Side-chain swaps in a minibinder against phosphopantetheine adenylyltransferase

The target was phosphopantetheine adenylyltransferase from Alkaliphilus metalliredigens: MKVGIYPGSFDPITNGHIDIIKRASEIYDRVIVSVMQNPNKNPMFTLGERVALIEQIIQPYSNIEVDCFSGLLIDYAREKGAKVIIKGLRAVSDFEYELQMALMNRKLCPEVETVFLMTNSQYSYLSSSLVKEVAKFKGDVSEFVPEIVLQAMSKKS

The starting binder had 75 residues: HESPLEKMIKTLAQIIERWEEKIGNDDEEGKKKLKKMKKIYDRIKEIADNDDEPSDEEYAELEQLMLELLEIIKQ

The binder's first and third helices lay across a hydrophobic patch formed by target Tyr125, Leu130, Val134, Phe137 and Phe144, bordered by charged target residues including Arg90, Glu133, Asp140 and Glu143. All structures were predicted, and each outcome came from comparing computed interfaces, with nothing measured. Each mutant was made from the best design so far, called the parent sequence, and compared with it.

The first mutant changed binder Glu63 to Val. From the third helix, the glutamate had made a salt bridge with target Arg90, hydrogen-bonded to Ser127 and rested against Tyr125. Predicted binding was far weaker. The mutant could not be placed reliably, but valine's inability to make either polar interaction was a likely cause.

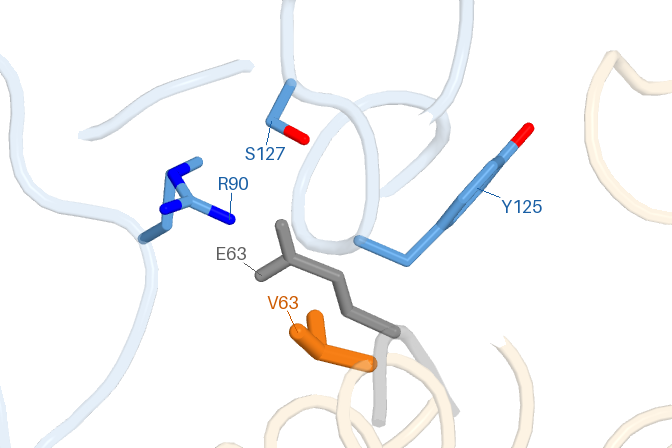
Binder Glu63 to Val, overlaid on the parent's pose, with the old side chain gray, the new one orange and target Arg90, Tyr125 and Ser127 blue. Throughout, dashed lines are the polar contacts of just the one model drawn; the description keeps to bonds found in a majority of the models.

Swapping binder Lys7 to Tyr replaced a first-helix residue that paired with target Asp140 and touched Glu143 and Phe144. The mutant scored below the parent sequence. Its position on the target was uncertain, though a positive side chain plausibly suited this acidic edge better than a neutral ring.

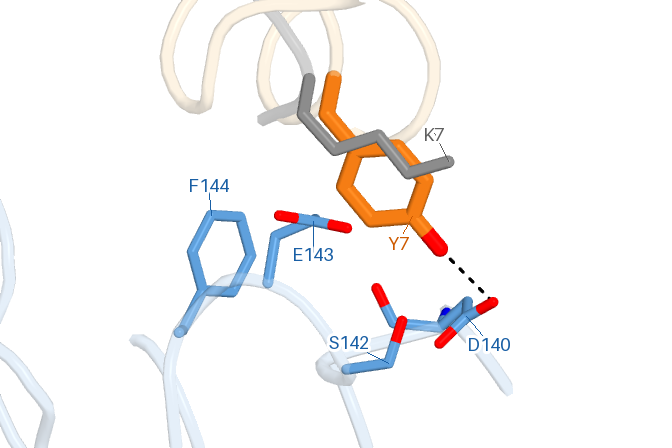
Binder Lys7 to Tyr, with target Asp140, Ser142, Glu143 and Phe144.

Binder Leu70 to Ser altered a third-helix residue nestled against target Glu133, Val134 and Phe137. The result was a large predicted loss. No dependable bound arrangement emerged, and serine was probably too small and polar to cover this largely hydrophobic surface.

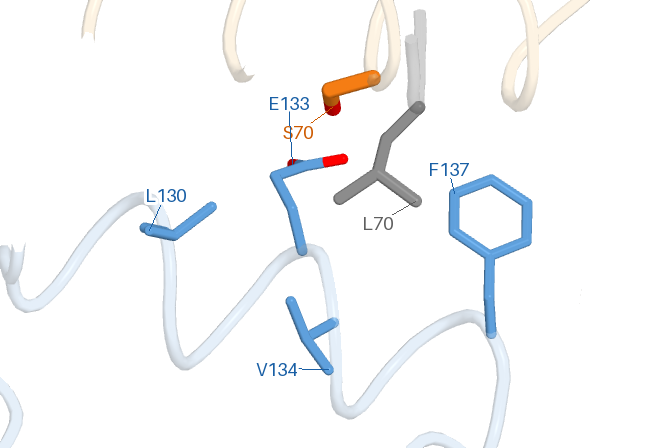
Binder Leu70 to Ser, overlaid on the parent's pose, with target Leu130, Glu133, Val134 and Phe137.

Binder Pro4 to Leu changed the start of the first helix, where proline touched target Gln122, Tyr123 and Phe144 and made a backbone hydrogen bond to Tyr125. Predicted affinity was higher. Leucine kept these contacts and also reached target Glu143, suggesting that its longer side chain filled the site more fully. Binder Leu5 lost its backbone hydrogen bond to target Tyr125, and binder Lys7 its packing against Glu143. The swap was carried forward.

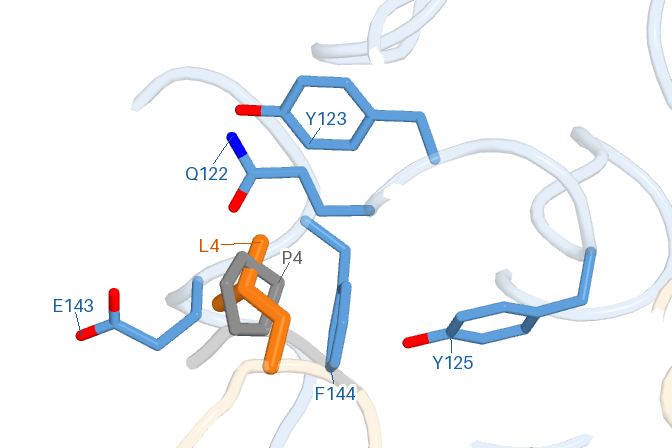
Binder Pro4 to Leu, with target Gln122, Tyr123, Tyr125, Glu143 and Phe144.

Next came binder Asp56 to Tyr, on the third helix, where the aspartate now only grazed target Ala91. This swap was computed to be favorable. Tyrosine lay against target Ala91 and Met118, and the added surface probably outweighed the loss of the backbone hydrogen bond between binder Leu4 and target Tyr125. Tyr56 joined the parent sequence.

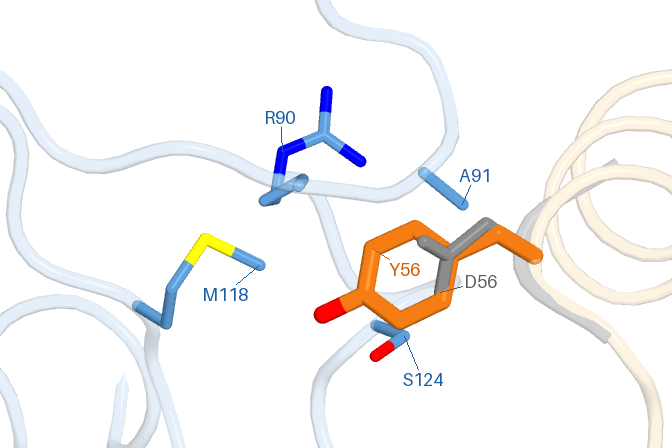
Binder Asp56 to Tyr, with target Arg90, Ala91, Met118 and Ser124.

One mutant combined binder Arg18 to His, Met66 to Phe and Leu70 to Tyr. The arginine had hydrogen-bonded to the backbone of target Phe137 and Lys138, the methionine had touched Tyr125 and Leu130, and the leucine had met Glu133, Val134 and Phe137. It scored far below the parent sequence, and its placement was unreliable. Histidine may have been too short, or the aromatic rings too bulky, but no single swap could be blamed.

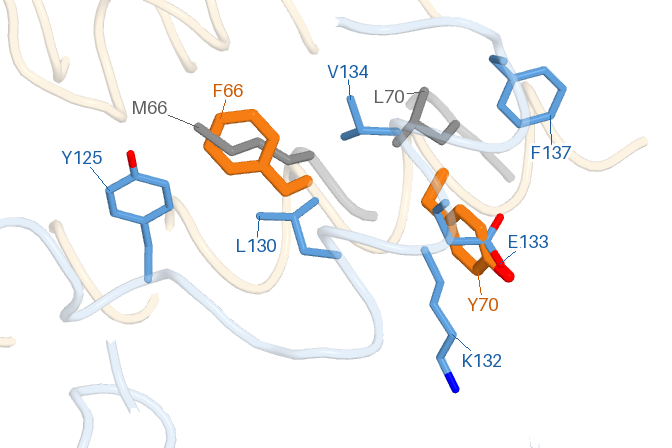
Binder Leu70 to Tyr and Met66 to Phe, overlaid on the parent's pose, near target Tyr125, Leu130, Glu133, Val134 and Phe137.

Another combined binder Thr11 to Val, Glu29 to Arg and Ile73 to Leu. The threonine had touched target Gly139 and the isoleucine Phe137, while the glutamate, on the second helix, had no lasting target contact. Predicted binding was stronger. Val11 met target Gly139 and Asp140, Leu73 stayed on Phe137, and Arg29 found no steady partner. Binder Leu4 also recovered its backbone hydrogen bond to target Tyr125. The swaps' separate contributions were unknown, and all three were carried forward.

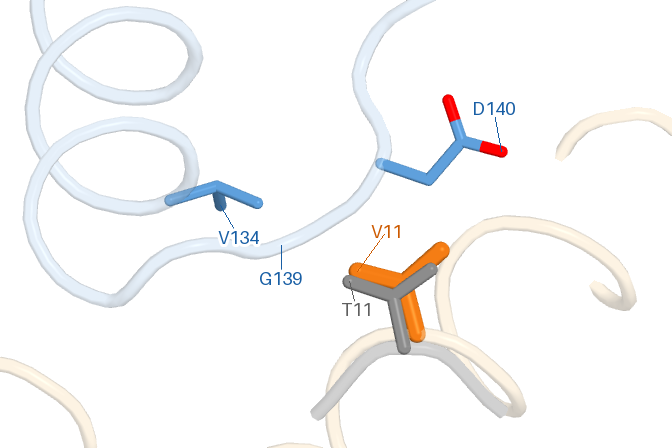
Binder Thr11 to Val, with target Val134, Gly139 and Asp140.

Binder Ile15 to Phe enlarged a first-helix side chain that sat against target Phe137 and Gly139. Predicted affinity was much lower. The ring kept both contacts and added target Val134, but binder Leu70 lost touch with that valine. Hydrogen bonds from binder Arg18 to target Lys138 and from binder Leu4 to target Tyr125 also disappeared, suggesting that the bulk displaced other parts of the interface.

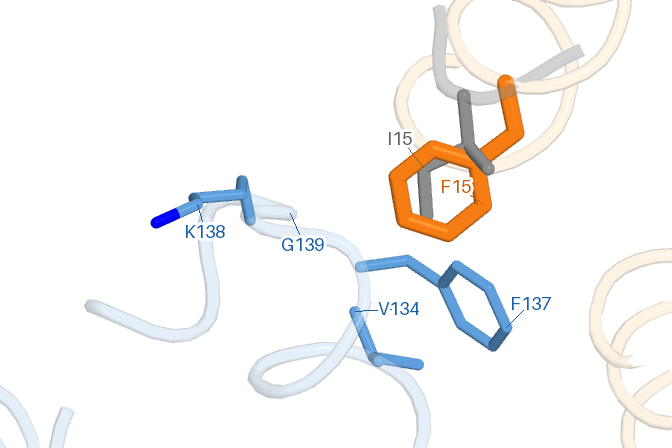
Binder Ile15 to Phe, with target Val134, Phe137, Lys138 and Gly139.

Binder Tyr59 to Lys replaced a third-helix ring lying along target Ser121, Ser124 and Tyr125. The change was computed to be unfavorable. Lysine retained only the Ser124 contact, although binder Leu5 regained its backbone hydrogen bond to target Tyr125. A thin, flexible chain probably covered this loop less well than a broad ring.

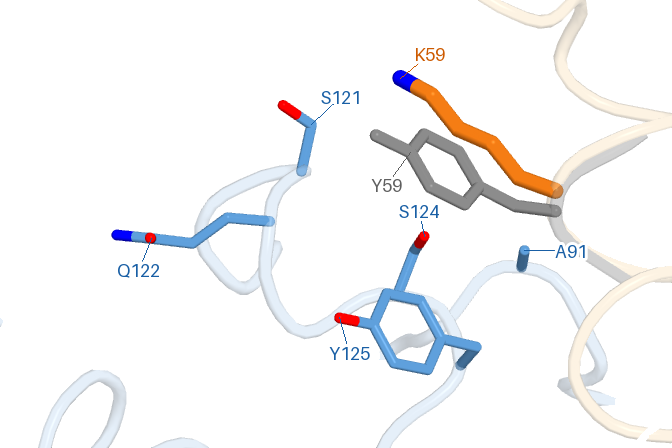
Binder Tyr59 to Lys, with target Ala91, Ser121, Gln122, Ser124 and Tyr125.

In a binder loop, Glu53 to Tyr changed a residue hydrogen-bonded to target Ser121. The outcome was a predicted loss. Tyrosine kept the hydrogen bond and also leaned against the serine, so the contacts did not explain the result.

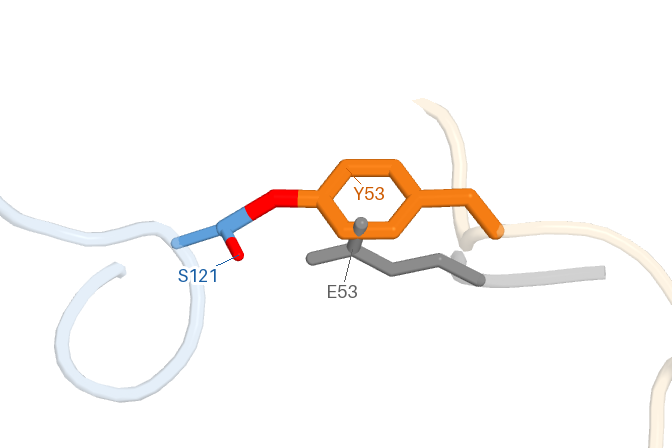
Binder Glu53 to Tyr, with target Ser121.

Binder Lys74 to Asp reversed a charge near the end of the third helix. The lysine had formed a salt bridge with target Glu133 while touching Phe137 and the like-charged Lys136. Predicted affinity was essentially unchanged. Aspartate paired with Lys136 and sat near Glu133, apparently exchanging one mix of attraction and repulsion for another. The parent sequence kept its lysine.

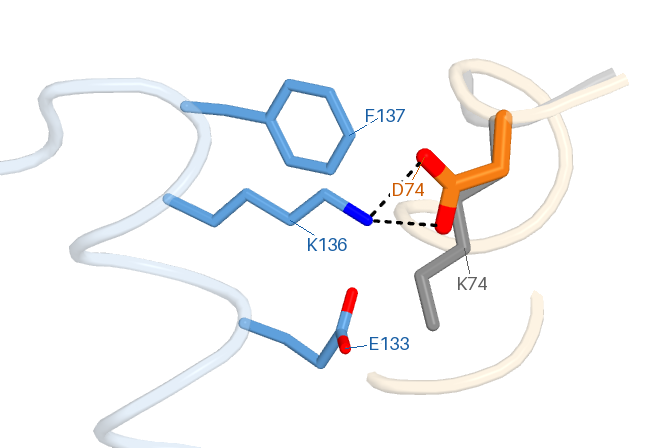
Binder Lys74 to Asp, with target Glu133, Lys136 and Phe137.

Binder Tyr56 to Asp restored the starting residue. In the current parent sequence, the tyrosine rested on target Arg90 and Ala91 and hydrogen-bonded to their backbone. Predicted binding was much weaker. Aspartate merely brushed target Ser121, and although binder Ile15, Arg18 and Trp19 gained contacts, Leu4, Met8 and Glu53 lost some. This suggested that the ring helped seat the whole binder, consistent with the earlier predicted gain here.

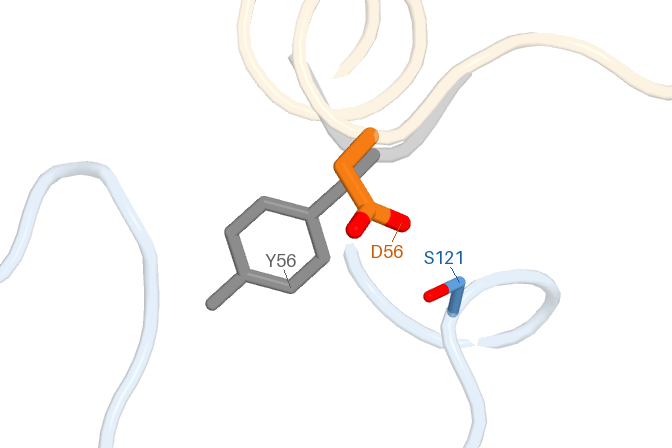
Binder Tyr56 to Asp, with the parent binder overlaid on the new pose near target Ser121.

Binder Glu63 to Arg reversed the charge of the residue that paired with target Arg90, hydrogen-bonded to Ser127 and touched Val92 and Tyr125. The swap was computed to be strongly unfavorable. Arginine stayed on Tyr125 and found a salt bridge with target Asp94, but lost the Ser127 bond and pressed against Arg90. Binder Tyr56 and Ala60 also lost their packing against target Ala91. Replacing attraction to Arg90 with repulsion probably contributed.

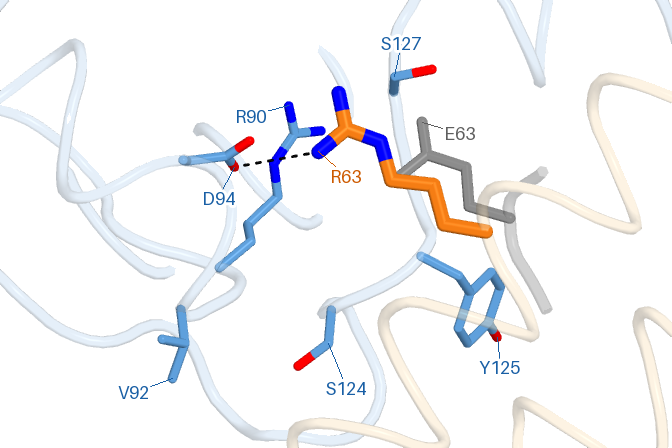
Binder Glu63 to Arg, with target Arg90, Val92, Asp94, Tyr125 and Ser127.

Binder Glu63 to Leu put a neutral side chain of similar size among the same target partners. This mutant scored far below the parent sequence. Leucine touched target Val92, Tyr125 and Leu130, with no contacts changing elsewhere. Together with the valine and arginine mutants, this pointed to the interactions with Arg90 and Ser127 as glutamate's main contribution.

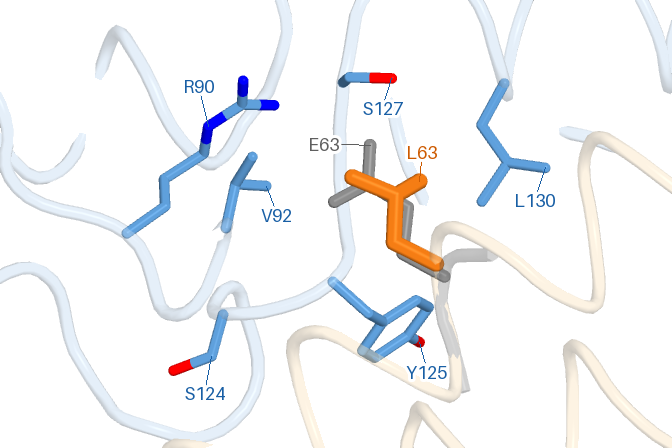
Binder Glu63 to Leu, with target Arg90, Val92, Tyr125, Ser127 and Leu130.

Binder Val11 to Ser introduced a hydroxyl where valine touched target Gly139 and Asp140. The mutant scored about level with the parent sequence. Serine stayed against Gly139 and hydrogen-bonded to the Asp140 backbone, perhaps making up for its smaller surface. Valine was retained.

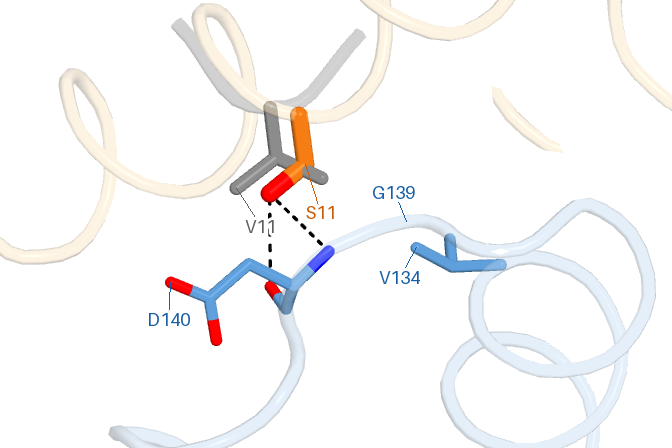
Binder Val11 to Ser, with target Val134, Gly139 and Asp140.

Binder Leu4 to Ile reshaped the residue that touched target Gln122, Tyr123, Glu143 and Phe144 and made a backbone hydrogen bond to Tyr125. Predicted affinity was lower. Isoleucine kept that bond and added one to Gln122, but its packing was limited to Tyr123 and Phe144. Like proline, it missed Glu143, so leucine's reach probably mattered.

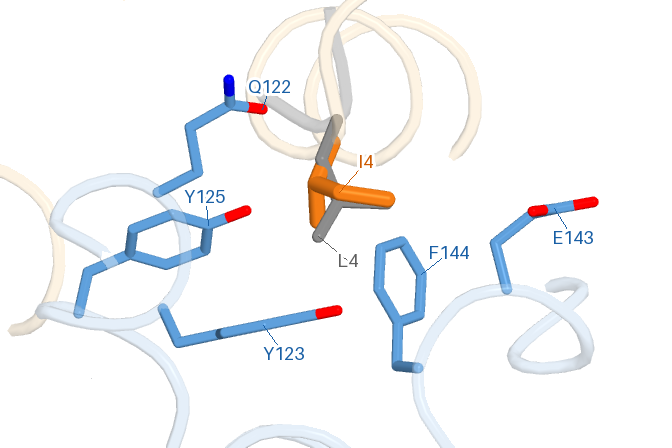
Binder Leu4 to Ile, with target Gln122, Tyr123, Tyr125, Glu143 and Phe144.

The best design carried Pro4 to Leu, Thr11 to Val, Glu29 to Arg, Asp56 to Tyr and Ile73 to Leu. Its predicted binding was far stronger than that of the starting binder, and its interface was modelled with confidence.

Its sequence was: HESLLEKMIKVLAQIIERWEEKIGNDDERGKKKLKKMKKIYDRIKEIADNDDEPSYEEYAELEQLMLELLEILKQ

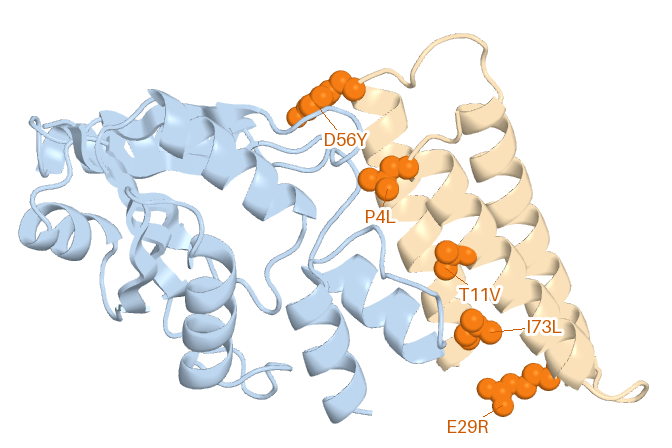
The final complex, with the target pale blue, the binder pale orange and side chains that differ from the start as orange spheres.

Against this target, the predictions favored a hydrophobic center flanked by well-placed polar groups. On the binder's third helix, that meant glutamate at 63 for target Arg90 and Ser127, leucine at 70 for Val134 and Phe137, and tyrosines at 56 and 59 to cover the target's loops. On the first helix, it meant leucine at 4, lysine at 7 beside the acidic edge, and isoleucine at 15. Binder Met8 and Met66 covered the central patch and Arg18 held the target backbone, though none was tested alone. Binder position 11 accepted valine or serine, and 74 accepted either charge. The predictions most strongly disfavored neutral or positive side chains at 63, small polar ones at 56 or 70, and a bulky ring at 15, with lesser penalties for isoleucine at 4, tyrosine at 7 or 53, and lysine at 59.